# A minibinder for a DUF523 domain-containing protein

The binder covers a largely hydrophobic surface of a DUF523 domain-containing protein, formed by helices, strands and loops and dotted with charged side chains. It is a helical protein of 75 residues whose first and fourth helices supply most of the contact.

Target sequence: MARETVLVSLCAFGVPCRYHGQTHKMGHELFKRKRVAALMERYEVLPLCGEMLGGLPTPRPPCEVVKQDGAIVVHERGGDRVYTQEYFKGARQAVRLCEIYGVKKAYLLKNSPMCGPGYGILARMLEKHGIVVRPL

Starting binder: MSARSDFRFIVIALVQMLASKERAPEALDYARDFLKERYPDDPQLAAELSQQFAKLAKSVSGDFESQLKILEKLR

Backbone model:
């Protein structure tokens, strides 16, 4: 029988989803972290990046989640660009993949407007769908 | 663990990068390095899996529905 499948933030594996030019070196170091290695030993891992699934480029501007007129908005930090639609699209696609793979738990990077447990767009949406979110 | 699980992981992780064809070389480099590290005593298997991913990468479109079909087949 197949092992349980869990969602893990793609960036934890050193895939170049954040910065241009930091691909292989960063990937090897993050992959060797004890927590990530333990997850790969115990589970089938579904590695997703909600920002990429939502069509955001790599590299991309830093963003923050705010509440504006009673609505959740994701906008560029220190700028005027709004990325709310891309964040929600990516989160919906990640949730759809979790449903297809039967995911019940997710391990997400802290301090991310997409992944941050307790506030990120993906973290919020996973919890609304009954998926337990844990910090990496 | 198994070669199938490692290949599945690579496809899921890296198909997200292939939304931009310009990033295909980065994805191929990552796959090669990952598989070499996973199979240090079986370089032929690592090379075979890298080749399988390279062939897949040529056929992947950047649109989510096409990627989803590939991911559903790997389930």
């Amino acid at each position: 029988m197949a092992r349980e499948t869990v969602l893990v933030s793609l960036c934890a594996f050193g895939v170049p989803c954040r910065y241009h030019g930091q691909t292989h070196k960063m990937g090897h170091e993050l992959f060797k972290r004890k927590r990530v290695a333990a997850l790969m030993e115990r589970y089938e891992v579904l590695p997703l990046c909600g920002e990429m699934l939502g069509g955001l480029p790599t590299p991309r501007p830093p963003c923050e989640v705010v509440k504006q007129d009673g609505a959740i908005v994701v906008h560029e930090r220190g700028g005027d660009r709004v990325y709310t639609q891309e964040y929600f699209k990516g989160a919906r696609q990640a949730v759809r993949l979790c449903e297809i793979y039967g995911v019940k738990k997710a391990y997400l990077l802290k301090n991310s407007p997409m992944c941050g447990p307790g506030y990120g767009i993906l973290a919020r949406m996973l919890e609304k769908h009954g998926i337990v979110v844990r910090p990496l | 663990m198994s070669a199938r699980s490692d290949f599945r992981f690579i496809v899921i992780a890296l198909v997200q990068m292939l939304a931009s064809k310009e990033r295909a070389p980065e994805a191929l480099d990552y796959a090669r390095d990952f598989l070499k590290e996973r199979y240090p005593d079986d370089p032929q298997l690592a090379a075979e899996l890298s080749q399988q991913f390279a062939k897949l990468a040529k056929s992947v479109s950047g649109d989510f529905e096409s990627q989803l079909k590939i991911l559903e087949k790997l389930r």

All structures and changes in binding described here are computed predictions that no measurement has confirmed. Each step mutates the parent sequence, the best design so far, and is compared with it. Mutations always refer to the binder.

## Helix 1 and the target's strands

Q: True or false: with Q16N, the binder is predicted to bind less well than the parent sequence.

A: False; it is predicted to bind better, and Q16N is carried forward. In helix 1, Q16 hydrogen-bonds to the backbone of target P47 and C49 and rests against L48 and L53. The shorter asparagine trades these for contact with target M52, while binder M17 loses target V15 and P16. These contacts do not explain the gain.

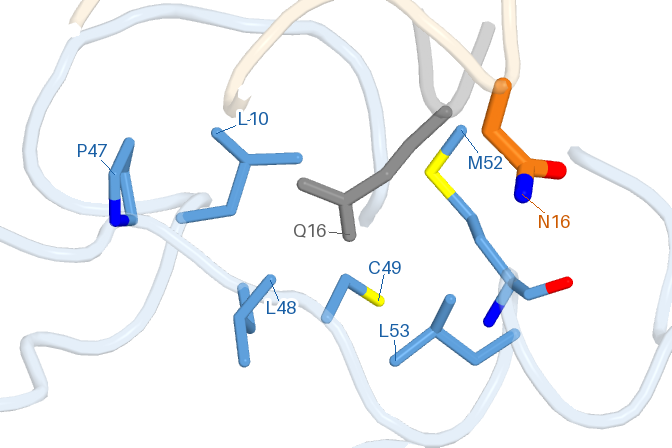
Q16N near target P47, C49 and M52, with the old side chain gray, the new one orange and target residues blue. Only one of the repeated predictions is pictured each time, with dashes for its possible hydrogen bonds; the text counts only contacts that most of the models share.

Q: Do F9M and I12L together make the binder less effective in the model?

A: Yes, less effective, so the parent sequence stays. Methionine reaches the same hydrophobic patch as F9: target F13, M40, V45 and P47. Leucine keeps I12's contacts with target L46 and P47 but misses Y101. Losing the rigid ring or the Y101 contact could account for the decline.

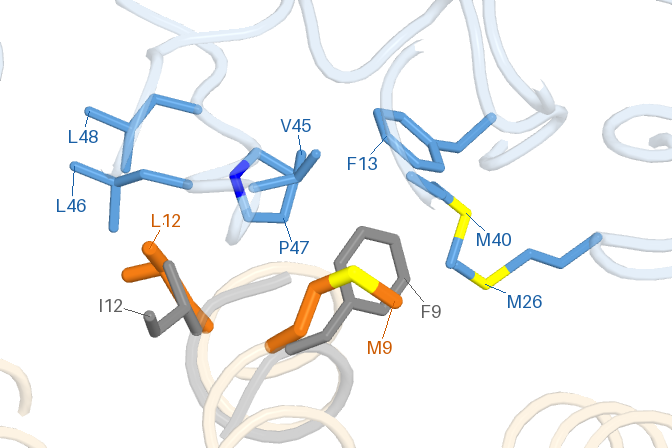
F9M and I12L beside target F13, M40, V45, L46 and P47.

## Helix 4 and the flanking contacts

Q: Is the predicted effect of R8H, L68N and R75M on affinity positive, negative, or null?

A: Strongly negative, and they are dropped. The variant cannot be placed reliably on the target. In the parent sequence, R8 forms a salt bridge with target E44, L68 lies against target R96, L97 and I100, and the terminal R75 hydrogen-bonds to the target's I100 backbone. Removing both charges and making a hydrophobic contact polar could each contribute.

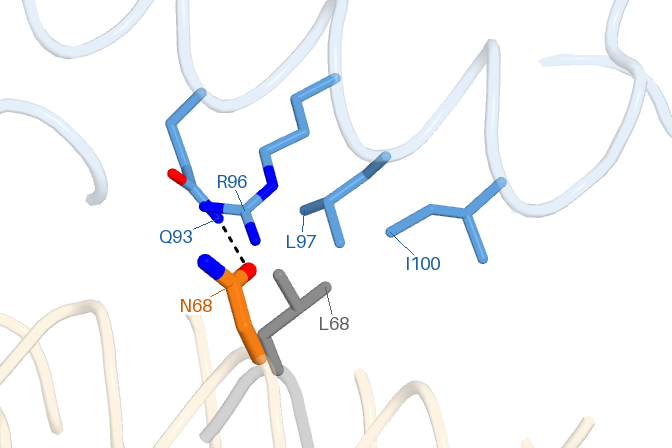
L68N with target Q93, R96, L97 and I100.

Q: True or false: Y30W, L68D and R75I lower the predicted affinity.

A: True, by a wide margin, and none is kept. No dependable binding arrangement emerges. Y30, in helix 2, touches target V15 and hydrogen-bonds to the F13 backbone, and tryptophan lacks its hydroxyl. Aspartate would bring a charge near target L97 and I100, while isoleucine cannot supply R75's side-chain hydrogen bond. Their separate costs are unknown.

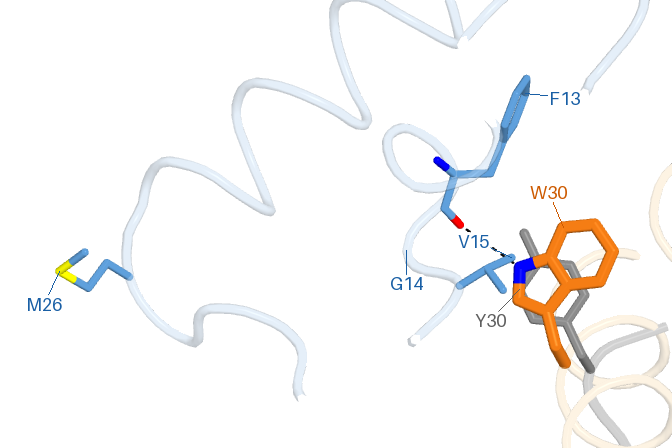
Y30W with target F13, G14 and V15.

Q: Do E26P, E72D and L74A leave the binder less effective in the prediction?

A: Yes, far less, and they are discarded. The model finds no trustworthy complex, although the original contacts are modest: E26 grazes target P16, E72 leans on target I100, and L74 has no consistent partner. Proline may disturb helix 2, and the smaller side chains may weaken helix 4, so the trouble could lie in the binder's own fold.

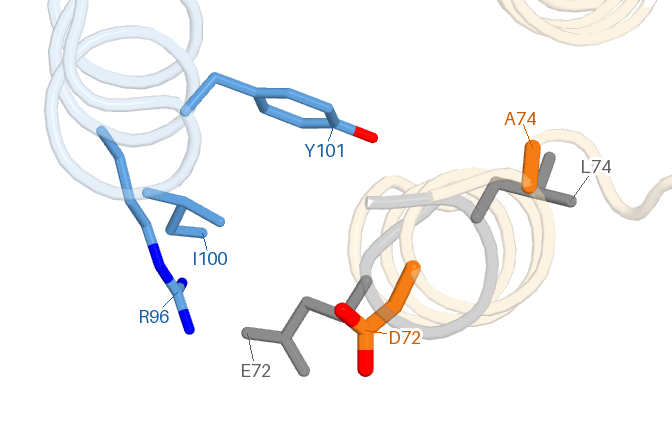
E72D and L74A near target R96, I100 and Y101.

Q: How do M17V, R23S and L71Q affect computed affinity?

A: Very negatively, so the parent sequence stands. The binder's position becomes uncertain. Beforehand, M17 brushes target V15 and M52, R23 hydrogen-bonds to the target's P16 backbone, and L71 touches target L97 while its backbone bonds to Y101. Serine probably cannot match arginine's reach, and glutamine is polar for its surroundings, but neither is tested alone.

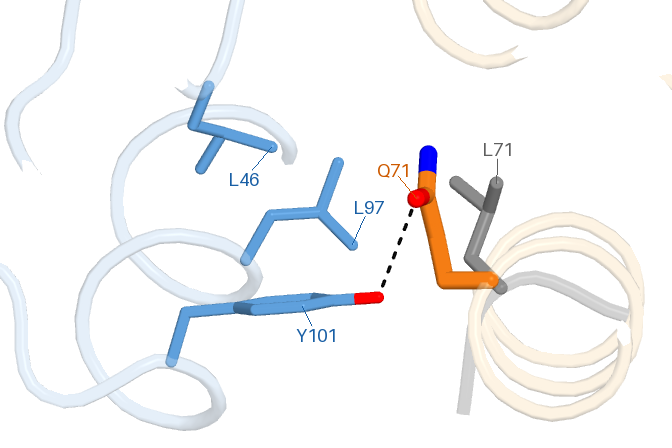
L71Q among target L46, L97 and Y101.

## Position 64 and the neighboring stretch of helix 1

Q: True or false: with F64Y, the binder is expected to bind less well than the parent sequence.

A: True, much less well, and phenylalanine stays. In helix 4, F64 sits against target L53, Q93 and L97. Tyrosine loses both leucines and lies against target K89 and Q93 instead. The added hydroxyl seems to draw the ring away from its hydrophobic seat toward polar neighbors.

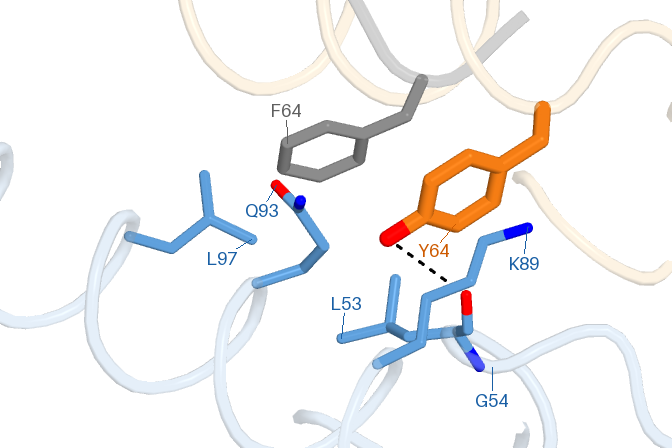
F64Y with target L53, K89, Q93 and L97.

Q: Do E26L and F64L reduce the binder's modelled effectiveness?

A: Yes, greatly, and both are rejected. L64 retains only target Q93, and L26 gives up the faint touch on target P16. Binder N16 gains hydrogen bonds to the target's P47 and C49 backbone, but R23 loses its bond to P16. Leucine may be too short to replace the ring, though E26L could share the blame.

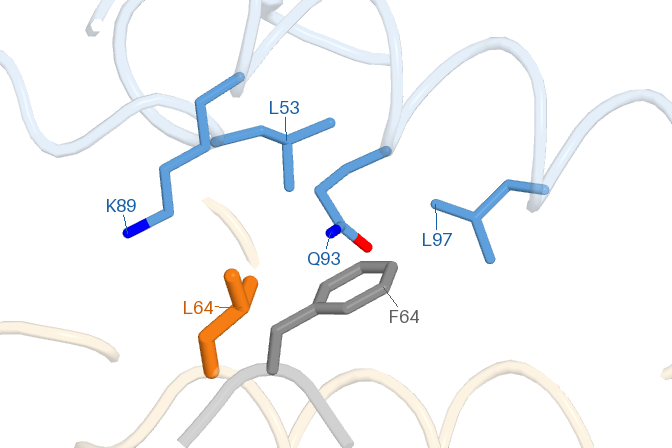
F64L with target L53, Q93 and L97.

Q: Is the expected effect of A13V, V15I and S50N positive, negative, or null?

A: Positive, and all three join the parent sequence. A13 rests on target P47, whereas valine lightly touches target L10, V15 and P47. I15 just reaches target L53, which the binder's valine did not. Position 50, in helix 3, stays clear of the target. Binder N16 exchanges target M52 for L10, L48 and a hydrogen bond to the P47 backbone. Slightly bulkier side chains may seat helix 1 better, though no single mutation can be credited.

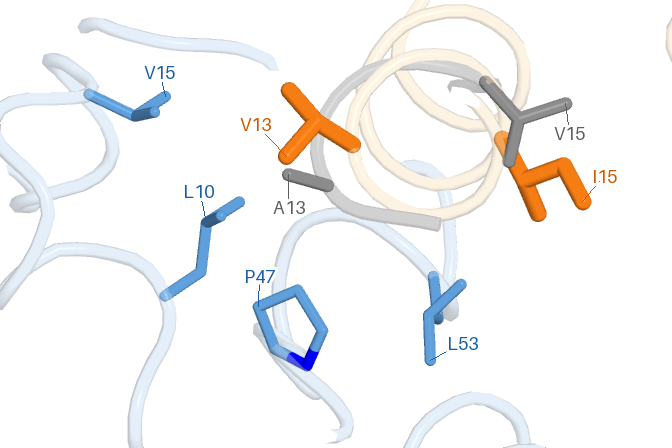
A13V and V15I near target L10, V15, P47 and L53.

Q: True or false: I15E and F64I weaken predicted binding.

A: True, and neither is retained. Glutamate loses I15's light contact with target L53. F64 now touches target Q93 and L97, and isoleucine keeps only Q93. Like tyrosine and leucine, it fails to reach L97, which suggests that this hydrophobic contact matters.

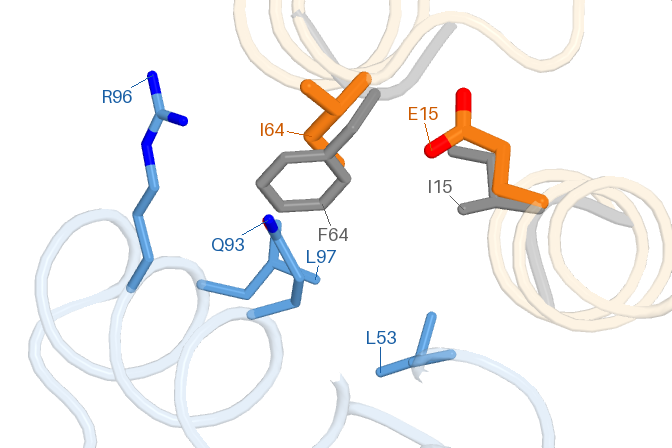
I15E and F64I with target L53, Q93 and L97.

## The salt bridges and the middle of helix 4

Q: Do R8K, F64S and E65D make the binder less effective, as computed?

A: Yes, so the parent sequence is unchanged. Lysine preserves R8's salt bridge with target E44 and its contact with Y101. Serine loses target L97 and only skims Q93, while the shorter D65 reduces the salt bridge with target R96 to a glancing touch. The contacts implicate the helix 4 mutations more than R8K.

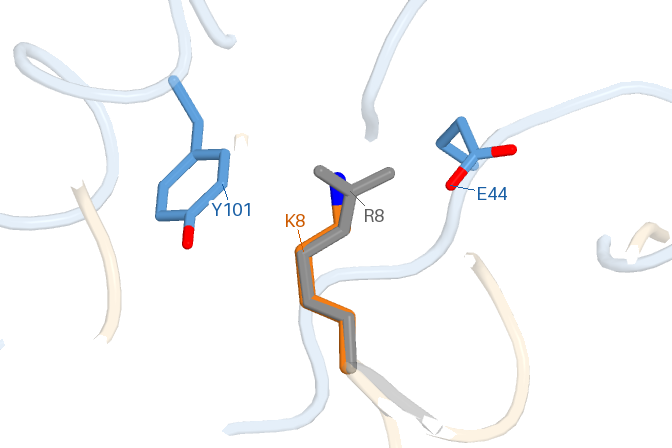
R8K with target E44 and Y101.

Q: What is the predicted effect of L68W on affinity?

A: Negative, and leucine stays for now. L68 spans target R96, L97 and I100, but tryptophan touches only I100. Binder L71 picks up target Y101, evidently without making up the loss. The large indole ring probably cannot settle between the two helices.

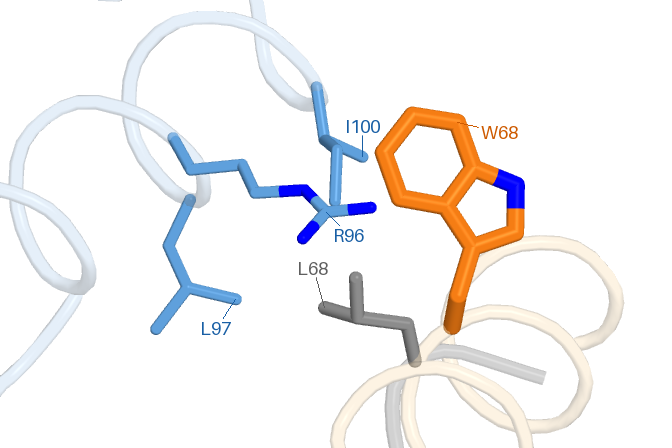
L68W with target R96, L97 and I100.

## The loop after helix 1 and the far end of helix 4

Q: True or false: with A19N, S20A and L68V, the binder is predicted to bind less well.

A: False; it is predicted to bind better, and this becomes the parent sequence. N19 keeps alanine's contact with target L53. In the loop, A20 still touches target M52, and a backbone-to-backbone hydrogen bond with M52 replaces serine's bond to target L56. V68 keeps target R96 and I100 but releases L97. Binder L71 gains target L97 and Y101, and E72 gains I100. Valine may let helix 4 sit closer, although its share of the gain is unknown.

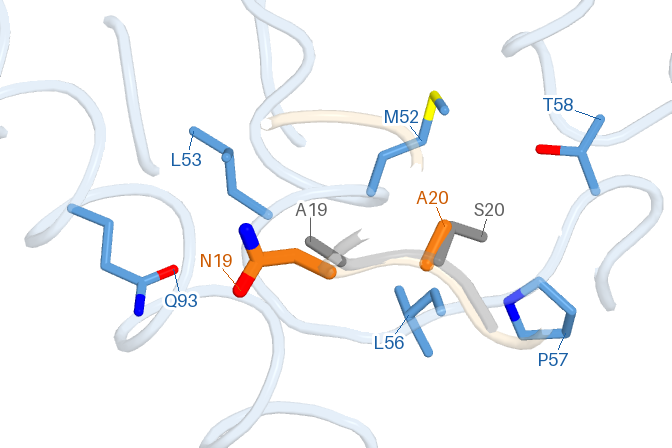
A19N and S20A near target M52, L53 and L56.

Q: Do M17Y and E22M make the modelled binder less effective?

A: No, it is about equally effective, and the parent sequence is kept. Tyrosine touches target V15 and M52 just as methionine does. M22 adds a contact with target T58 where glutamate had none, but binder R23 loses its hydrogen bond to the target's P16 backbone. The gain and loss may cancel.

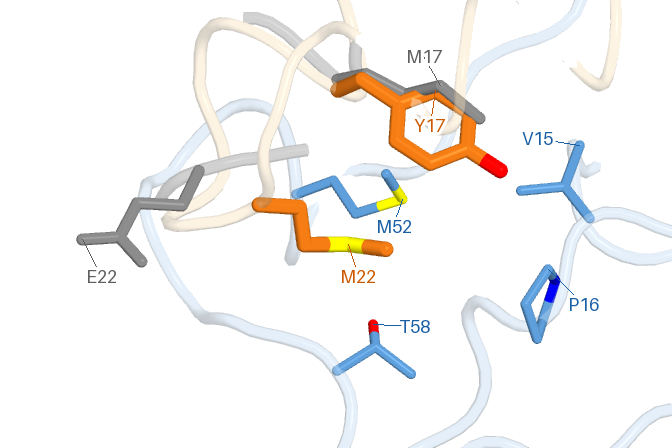
M17Y and E22M with target V15, P16, M52 and T58.

Q: Is the computed effect of D6A and L71A positive, negative, or null?

A: Positive, and both are carried forward. Position 6 makes no lasting target contact as either residue, though alanine may stabilize helix 1. A71 gives up target L97 but keeps the backbone hydrogen bond and contact with Y101. Binder I12 gains target Y101, and N16 gains L53. The smaller side chain may allow a closer fit, but the two mutations are not separated.

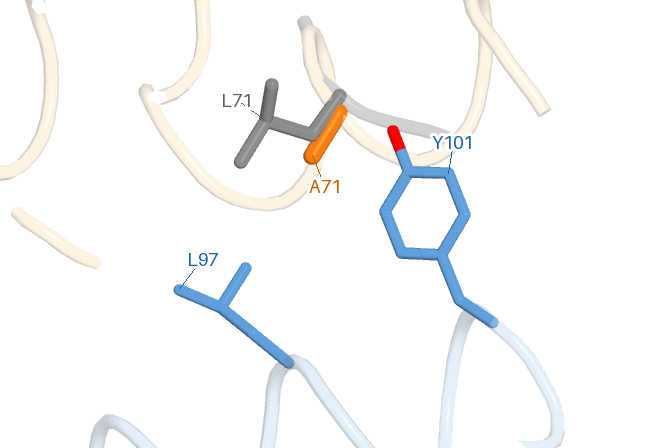
L71A beside target L97 and Y101.

## Positions 8 and 9 and contacts across the interface

Q: True or false: F9Y, V68A and A71P reduce expected affinity.

A: True, sharply, and they are set aside. The prediction yields no convincing complex. Tyrosine would add a hydroxyl where F9 meets target F13, M40, V45 and P47, and alanine would shrink V68's contact with target R96 and I100. Proline could kink helix 4 where its backbone bonds to target Y101. Any of these might be responsible.

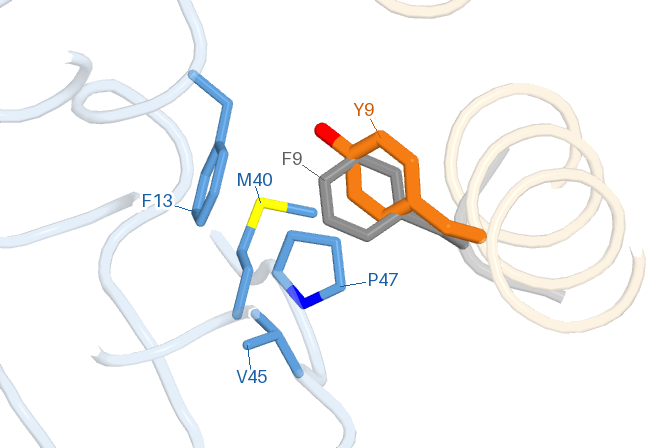
F9Y laid onto the parent sequence's pose, with target F13, M40, V45 and P47.

Q: Do R8A, A20K and L74F render the binder less effective in the model?

A: Yes, far less, and none is adopted. The binder shifts, and none of the new residues holds a steady target contact. Gone are R8's salt bridge with target E44 and contact with Y101, A20's backbone bond to target M52, and L74's slight touch on Y101. Binder F64 also loses target R96, and V68 loses I100. The missing salt bridge and a long lysine crowding the loop are both plausible causes.

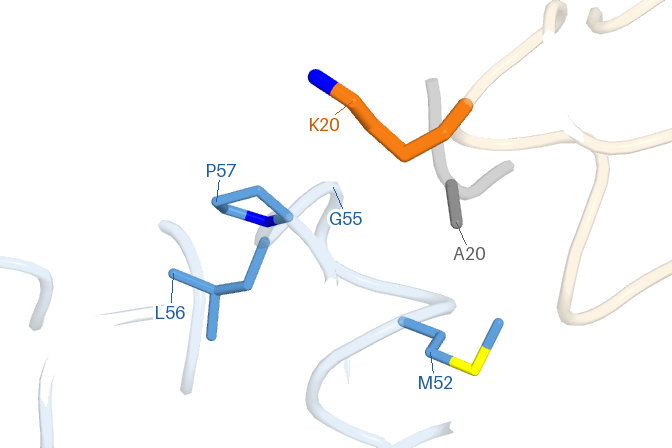
A20K near target M52, G55 and L56.

Q: How do F9E, V13P and E26D change predicted affinity?

A: They lower it greatly, and the parent sequence remains. No reliable placement is found. Glutamate would put a charge into F9's hydrophobic patch, and proline would interrupt helix 1 where V13 grazes target L10, V15 and P47. Both look more disruptive than shortening E26, which only brushes target P16.

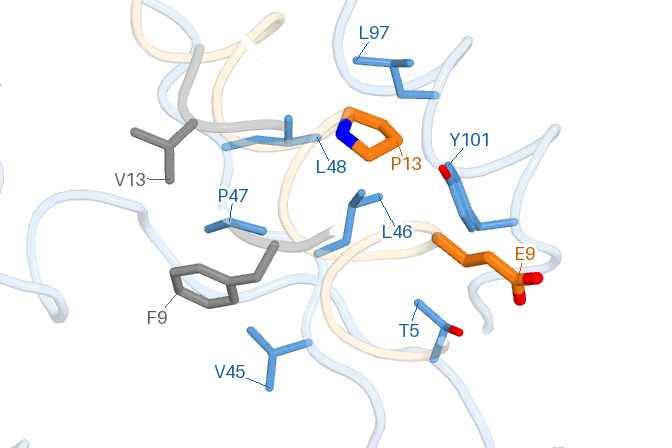
F9E and V13P laid onto the parent sequence's pose, with target V45, L46 and P47.

## The whole interface

The best design carries D6A, A13V, V15I, Q16N, A19N, S20A, S50N, L68V and L71A. It is predicted to bind far better than the starting binder, and its interface is modelled with confidence.

Final binder: MSARSAFRFIVIVLINMLNAKERAPEALDYARDFLKERYPDDPQLAAELNQQFAKLAKSVSGDFESQVKIAEKLR

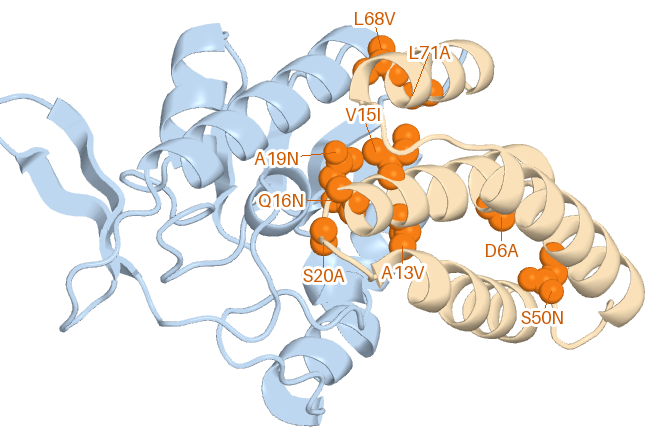
The final complex, with the target pale blue, the binder pale orange and side chains that differ from the start as orange spheres.

The predictions favor a phenylalanine at each main hydrophobic site: binder F9 against target F13, M40, V45 and P47, and binder F64 against target Q93, R96 and L97. The evidence is firmer at 64, where even tyrosine alone does much worse. Between them, binder I12 covers target L46, P47 and Y101, and N16 hydrogen-bonds to the backbone of target P47 and C49.

Compact side chains suit the close approaches: alanine at binder position 20 by target M52, valine at 68 by R96 and I100, and alanine at 71 by Y101. Around the edge, the favored designs keep salt bridges from binder R8 to target E44 and from E65 to R96, along with hydrogen bonds from binder R23 and Y30 to the target's backbone.

The predictions argue against replacing either phenylalanine and against tryptophan at 68. Charges in the hydrophobic patches, prolines within helices and a long side chain at 20 also look best avoided, though these appear only alongside other mutations.